An asparagine on an exposed loop sits at the centre of this site, where the heavy and light chains of an antibody Fv meet over it. Helices rich in charged residues lie nearby, along with a hydrophobic patch. The target is a polymerase beta nucleotidyltransferase domain-containing protein from Bacillota.

Target sequence: MTIDSLKKVILSIANKYPIKKVFLFGSRAEKTDHENSDVDLIMEFFVPISLLTLSKIKLELEEILKLKVDIVHGPVRETDLIEIGKVVEVYAA

Starting design: VH: QVQLVQSGAEVKKPGASVKVSCKAFGYTFTDYLLHWVRQAPGQGLEWVGWIFPDDGVTRYAQKFQGRVTMTRDTSISTAYMELSRLRSDDTAVYYCARPPLTVFGDEESWGQGTMVTVSS VL: DIQMTQSPSSVSASVGDRVTIACQASQYEIIFVNWYQQRPGKAPQLLIYKDSSLESGVPSRFSGSGSGTDFTLTINSLQPEDFATYYCQQEGRLPWTFGGGTKLEIK

The two are predicted to dock like this:
């Protein structure tokens, strides 16, 4: 999975949900990933969304990617970015 | 089976407003964005905006900002697009559309269209 | 905004012909391109989504391809029902923008 292919997958769901920005983090953002590494995302929305909707987004992404996806409901604090590490913006509305 | 059913054709004078409805069937109306697109006679398609029906958040194309208002009534699974200060170049067929659901089938659904004619 | 320049604006062809319709994005961005068929008086109908995927029920004589800023719709072995207007659309970048259309007419 390439970052460009991930960006296209994110586009496919961004037309269905009120997503504002999406960032990649974790091993794939730091380029220490393996073929089966998780996809770690921070998602910001135009409005707070329910945990049920967030779970639907996660499951849709996992079905398309055939990989485990972890979604952090953003925005995150700047102090949390130190612990998260490198982030890569993969979508902005 | 997904279906979007729109209100009937409207004839309006310049300066008036029009409100087009779009009733959704066959899916959970509140879970997904609903888009509005228009087509002037003999011309191509133009995106107007979207609404997220759960809480009514909207985004509009810059061209329509200040003249368009998108709303919904979740109790009847119906979205509305209101366009104000109409002028002759707003004459078009207005469509509501729901993008394909990637994991539940690749079915895009468009309403049948609503002709809005603006003439003096 | 991303402008989609579609060519040709019209084409005359015979049943059995192969037709290619081109669509060019005004700038490179990561986008999907969709293709629609529209018959007079009807809503647009999706043929191809995500550059090259066939919508359910669309005959395999339709195909889409593209890279960078250049995208194409190909119709192999035209049938009488294929004479309509075709539009490309970019998605993922708001506003959605559409090509100007290609009217496919019987020769």
């Amino acid at each position: 999975m390439t970052i460009d292919s991930l960006k296209k997958v994110i586009l496919s769901i961004a037309n269905k949900y009120p997503i504002k920005k999406v960032f990649l983090f974790g091993s794939r953002a730091e380029k220490t990933d393996h073929e089966n590494s998780d996809v770690d995302l921070i998602m910001e929305f135009f409005v707070p969304i329910s945990l049920l909707t967030l779970s639907k987004i996660k499951l849709e992404l996992e079905e398309i990617l055939k990989l485990k996806v972890d979604i952090v409901h953003g925005p995150v604090r700047e102090t949390d970015l130190i612990e998260i590490g490198k982030v890569v913006e993969v979508y902005a509305a | 089976q997904v279906q979007l059913v729109q209100s009937g054709a409207e004839v309006k004078k310049p300066g008036a407003s029009v409100k087009v409805s779009c009733k959704a069937f066959g899916y959970t109306f509140t879970d997904y964005l609903l888009h509005w697109v228009r087509q002037a006679p003999g011309q191509g398609l133009e995106w107007v905006g979207w609404i997220f029906p759960d809480d009514g958040v909207t985004r509009y194309a810059q061209k329509f900002q200040g003249r368009v208002t998108m709303t919904r009534d979740t109790s009847i699974s119906t979205a509305y697009m209101e366009l104000s200060r109409l002028r002759s170049d707003d004459t078009a067929v207005y469509y509501c559309a729901r993008p394909p659901l990637t994991v539940f089938g690749d079915e895009e659904s468009w309403g049948q269209g609503t002709m809005v004619t603006v003439s003096s | 905004d991303i402008q989609m320049t579609q060519s040709p604006s019209s084409v005359s062809a015979s049943v059995g012909d192969r037709v290619t319709i081109a669509c060019q994005a005004s700038q490179y961005e990561i986008i999907f391109v969709n293709w629609y068929q529209q018959r007079p008086g009807k809503a647009p109908q999706l043929l191809i989504y995500k550059d090259s995927s066939l919508e359910s029920g669309v005959p395999s004589r339709f195909s889409g391809s593209g890279s960078g800023t250049d995208f194409t719709l190909t119709i192999n072995s035209l049938q009488p029902e294929d004479f309509a207007t075709y539009y490309c659309q970019q998605e993922g970048r708001l506003p959605w923008t559409f090509g100007g259309g290609t009217k496919l007419e019987i020769k």

Every structure and binding outcome here is predicted, and nothing is measured. Binder residues carry H: or L: for the heavy or light chain, numbered sequentially along each, and target residues have no prefix. Each design modifies the best so far, the incumbent, and its replacements carry forward only if it takes that place.

We begin with H:L101M in CDR-H3, where leucine rests against K16. Under this variant, interaction with the target is predicted to be essentially unaffected. Methionine only grazes K16, so close packing by this side chain may matter little.

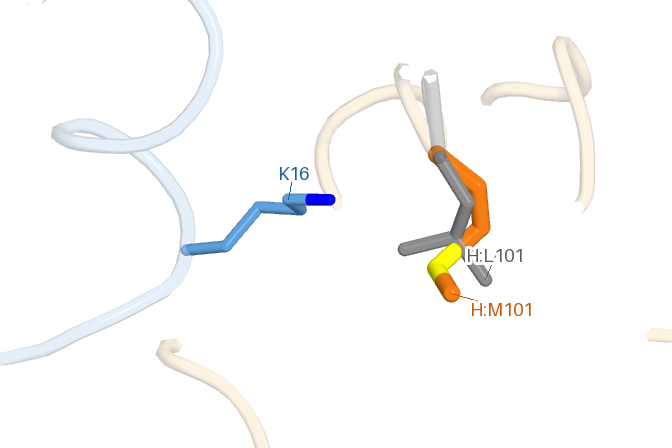
H:L101M beside K16, with the old side chain in gray, the new one in orange and the target in blue. These views use one predicted model apiece and draw its polar contacts as dashes; some don't hold up in repeat predictions, and the text doesn't count them.

H:F52I and H:V57I change CDR-H2, where the phenylalanine covers P18 and V47 and the valine also meets V47. The prediction flags this pair as far looser than the incumbent. No reliable bound arrangement emerges. Losing the broad aromatic face is a plausible cause, though the replacements cannot be separated.

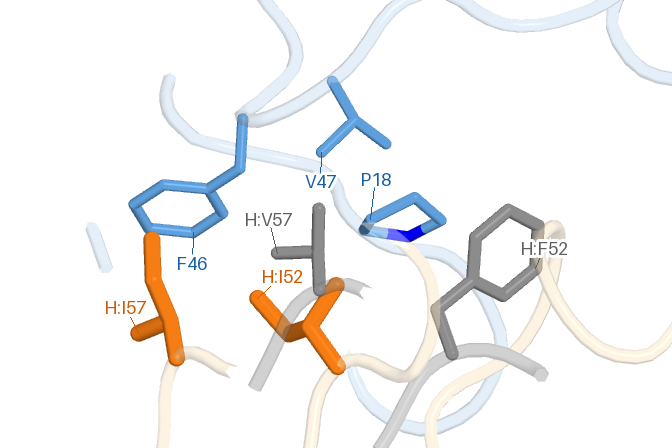
H:F52I and H:V57I with P18, F46 and V47.

L:W96L shrinks a CDR-L3 tryptophan that lies against N15, the central asparagine. When it enters the incumbent, predicted binding holds steady. Leucine makes no lasting contact, while H:P99 picks up K16, suggesting that this ring is dispensable.

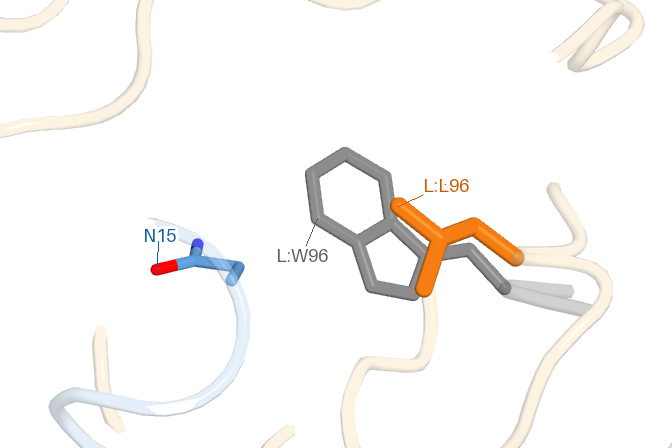
L:W96L next to N15.

H:V57F and H:R59L replace the CDR-H2 valine on V47 and the arginine on F46. Under this variant, interaction is predicted to be favoured, and it becomes the incumbent. H:F57 spans both F46 and V47, whereas H:L59 just brushes F46. Fuller coverage of the hydrophobic patch probably helps, but the credit belongs to the pair.

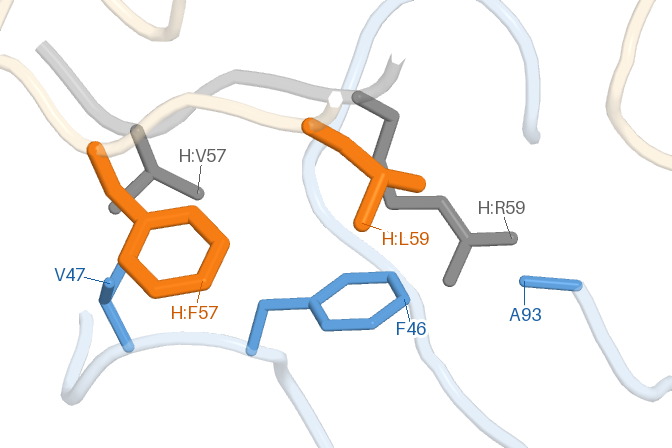
H:V57F and H:R59L with F46, V47 and A93.

L:I30W enlarges a CDR-L1 isoleucine lying along the helical residues K7 and K8. It is flagged as probably looser than the incumbent in the prediction. Tryptophan keeps K7 but loses K8, perhaps because its rigid ring fits poorly along the lysines' hydrocarbon stems.

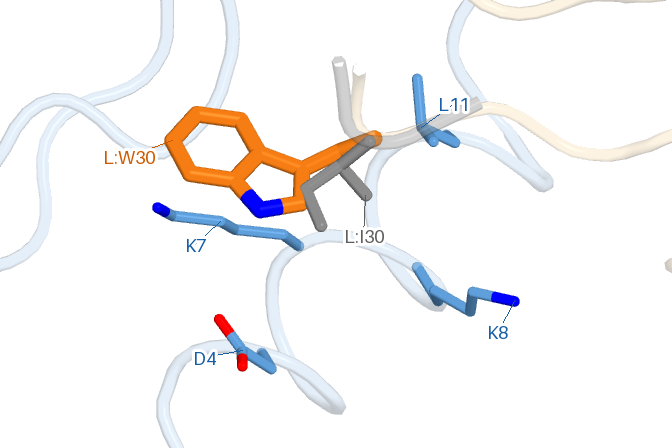
L:I30W with D4, K7, K8 and L11.

H:D31Y and H:L33M come together in CDR-H1. The aspartate forms a salt bridge with K56, and the leucine nestles against N15 through P18, with a backbone hydrogen bond to K16. When both are introduced, modelled binding declines. Tyrosine touches K56 without pairing its charge, methionine keeps the backbone bond but loses P18, and H:H35 loses its bond to N15. Any of these losses could contribute.

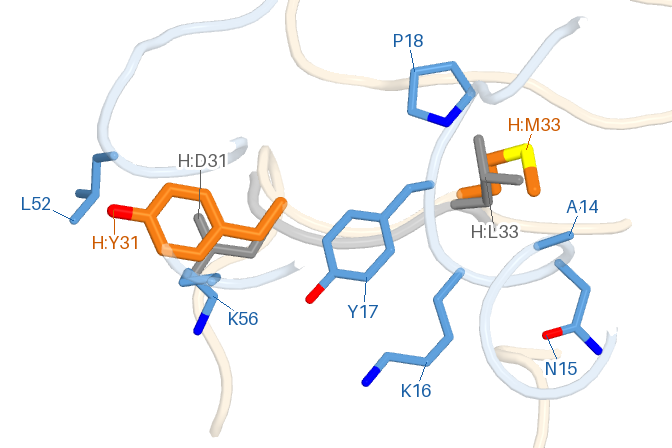
H:D31Y and H:L33M with K56 and the loop from A14 to P18.

H:L101N and L:L94D make two leucines polar, one against K16 and the other, in CDR-L3, just reaching A93. Under this variant, interaction is expected to be disfavoured. Asparagine only skims K16 and E60, and aspartate remains at the fringe of A93. Since methionine also loosens the K16 contact without evident cost, the penalty may lie in shielding polar groups from water at either position.

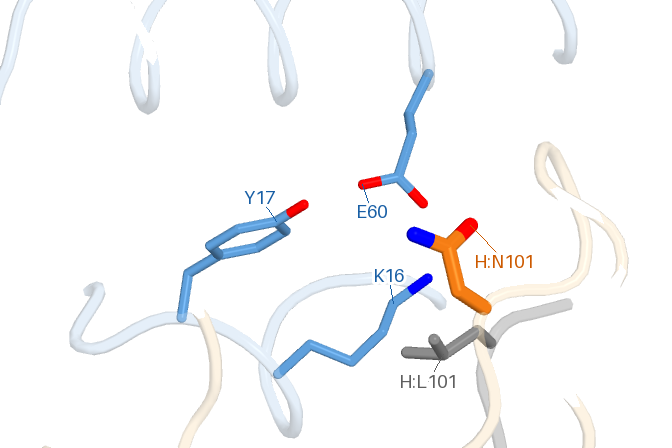
H:L101N with K16, Y17 and E60.

H:W50I removes the CDR-H2 tryptophan that now rests on P18 and F46. The prediction flags it as much looser than the incumbent. The complex has no convincing placement, suggesting that the large ring provides support that isoleucine cannot.

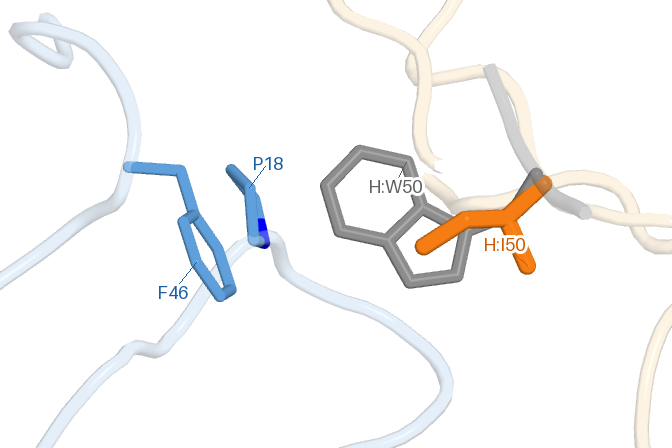
H:W50I beside P18 and F46.

H:H35D replaces the CDR-H1 histidine that hydrogen-bonds to the backbone of N15. When it is introduced, computed binding declines. Aspartate finds no stable contact, probably because it is shorter and cannot donate a hydrogen bond to a backbone carbonyl.

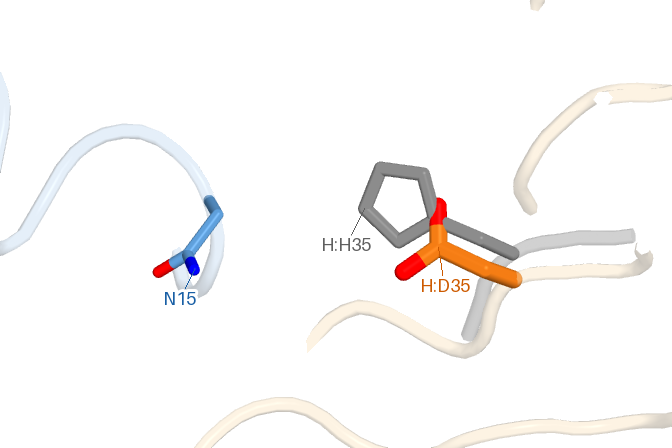
H:H35D near N15.

L:I31Y alters a CDR-L1 residue whose backbone hydrogen-bonds to K8. Under this variant, predicted interaction is about the same. The bond survives, as a main-chain contact reasonably would, and L:E91 adds packing against N15 without a clear benefit.

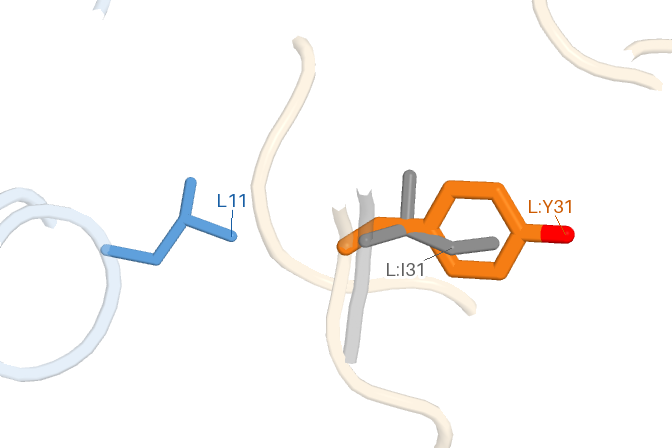
L:I31Y shown with L11.

H:D54R reverses the charge of a CDR-H2 residue with no consistent target contact. It is flagged as probably tighter in the prediction and becomes the incumbent. Arginine hydrogen-bonds to S50, its length apparently reaching a loop that aspartate cannot.

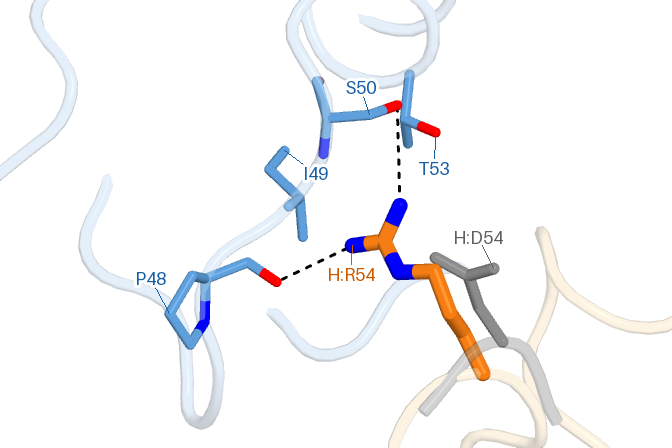
H:D54R with P48, I49, S50 and T53.

H:Y32M exchanges the CDR-H1 tyrosine leaning on Y17. When it is introduced, predicted binding holds steady, so tyrosine stays. Methionine settles against K16 instead, possibly trading one modest contact for another.

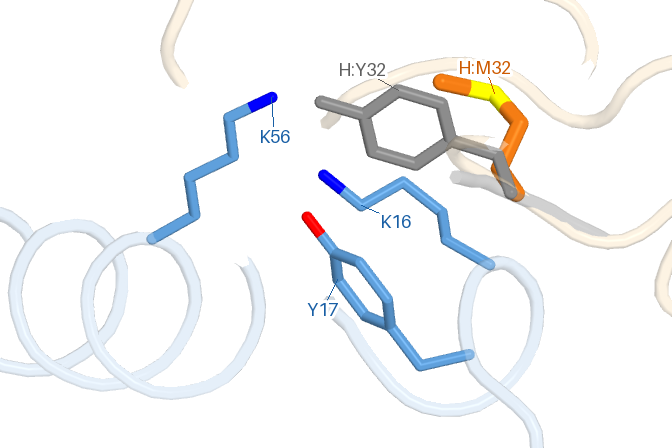
H:Y32M with K16, Y17 and K56.

H:L59A trims the leucine brushing F46, while L:D51K reverses the CDR-L2 charge paired with K8. Under this variant, interaction is predicted to be strongly disfavoured. No dependable bound structure results. Turning a salt bridge into repulsion between lysines is the likelier explanation, although neither replacement is tested alone.

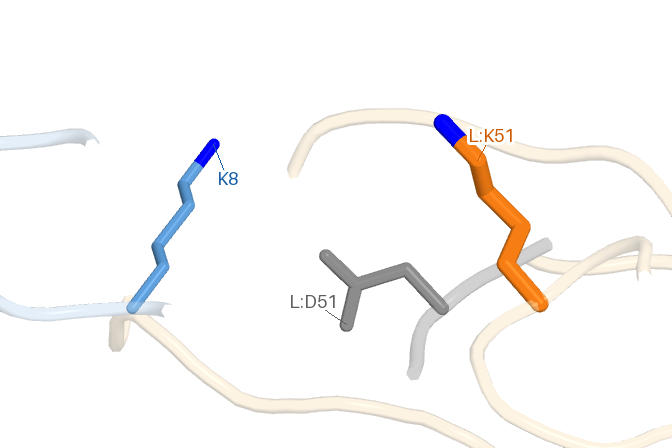
L:D51K beside K8.

L:G92R adds a long side chain where a CDR-L3 glycine lightly touches L11 and Y91. The prediction flags it as far looser than the incumbent. With no trustworthy complex to inspect, the reason is uncertain, but arginine may lack room or disturb a loop shape that needs glycine.

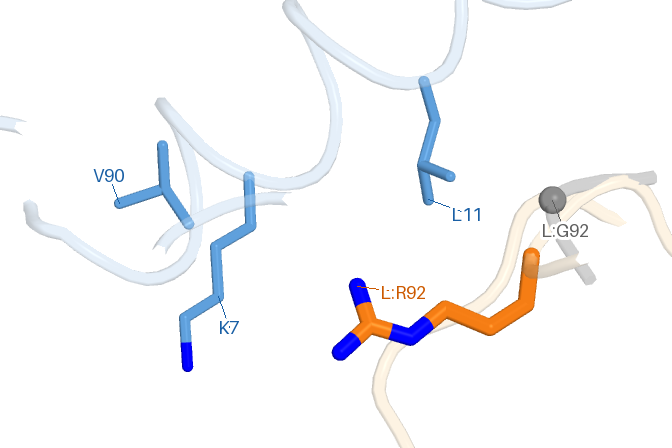
L:G92R with K7, L11 and V90.

H:H35N and H:R54H change the residues that hydrogen-bond to the N15 backbone and to S50, respectively. When both enter the incumbent, modelled binding declines. Neither new residue holds a contact, although H:Y32 gains K16. Both can form hydrogen bonds, so reach or geometry seems to be the problem.

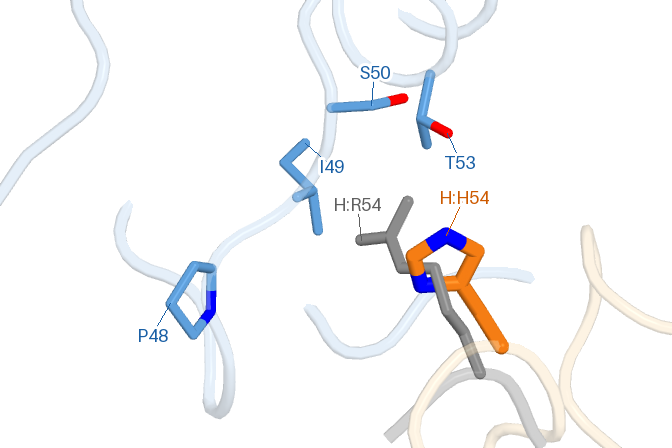
H:R54H with P48, I49, S50 and T53.

L:L94Y replaces a CDR-L3 leucine that has no persistent contact in the incumbent. Under this variant, interaction is predicted to be favoured, and the replacement is kept. Tyrosine lies against A93, the target's terminal residue, while H:Y32 gains K16 and H:V103 loses E63. The larger ring probably closes a gap that leucine leaves open.

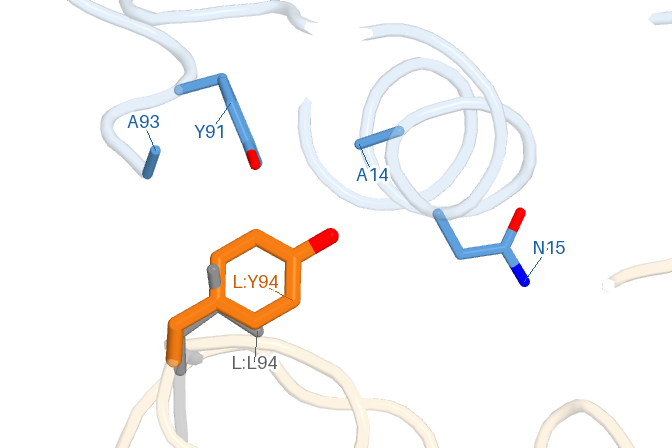
L:L94Y with A14, N15, Y91 and A93.

The best design overall combines H:D54R, H:V57F, H:R59L and L:L94Y. Its predicted binding is far better than the start's, with moderate confidence in the modelled interface.

Final design: VH: QVQLVQSGAEVKKPGASVKVSCKAFGYTFTDYLLHWVRQAPGQGLEWVGWIFPRDGFTLYAQKFQGRVTMTRDTSISTAYMELSRLRSDDTAVYYCARPPLTVFGDEESWGQGTMVTVSS VL: DIQMTQSPSSVSASVGDRVTIACQASQYEIIFVNWYQQRPGKAPQLLIYKDSSLESGVPSRFSGSGSGTDFTLTINSLQPEDFATYYCQQEGRYPWTFGGGTKLEIK

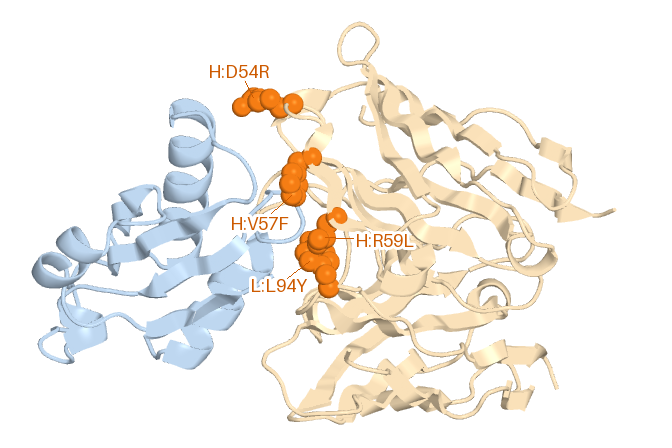
The final complex, with the target in pale blue, the binder in pale orange and side chains that differ from the start as orange spheres.

So what does this target want? At the central loop, the predictions favour keeping histidine at H:35 for its bond to the N15 backbone, alongside H:L33 against K16 through P18. L:E91 also bonds to N15 but is never varied. Over P18, F46 and V47 they favour aromatic rings at H:50, H:52 and H:57, with the cleanest evidence for H:W50.

Around the edge, they favour acids at H:31 and L:51 facing K56 and K8, a compact aliphatic residue at L:30 and tyrosine at L:94. Arginine is preferred at H:54, although its bond to S50 is not a steady feature of the final model. H:32, H:101, L:31 and L:96 each tolerate the hydrophobic or aromatic alternative tried.

The predictions argue against shrinking the CDR-H2 rings, shortening the hydrogen-bonding side chains and adding bulk at L:30 or L:92. On evidence from paired replacements, they also discourage giving up the salt bridges and making H:101 and L:94 small and polar.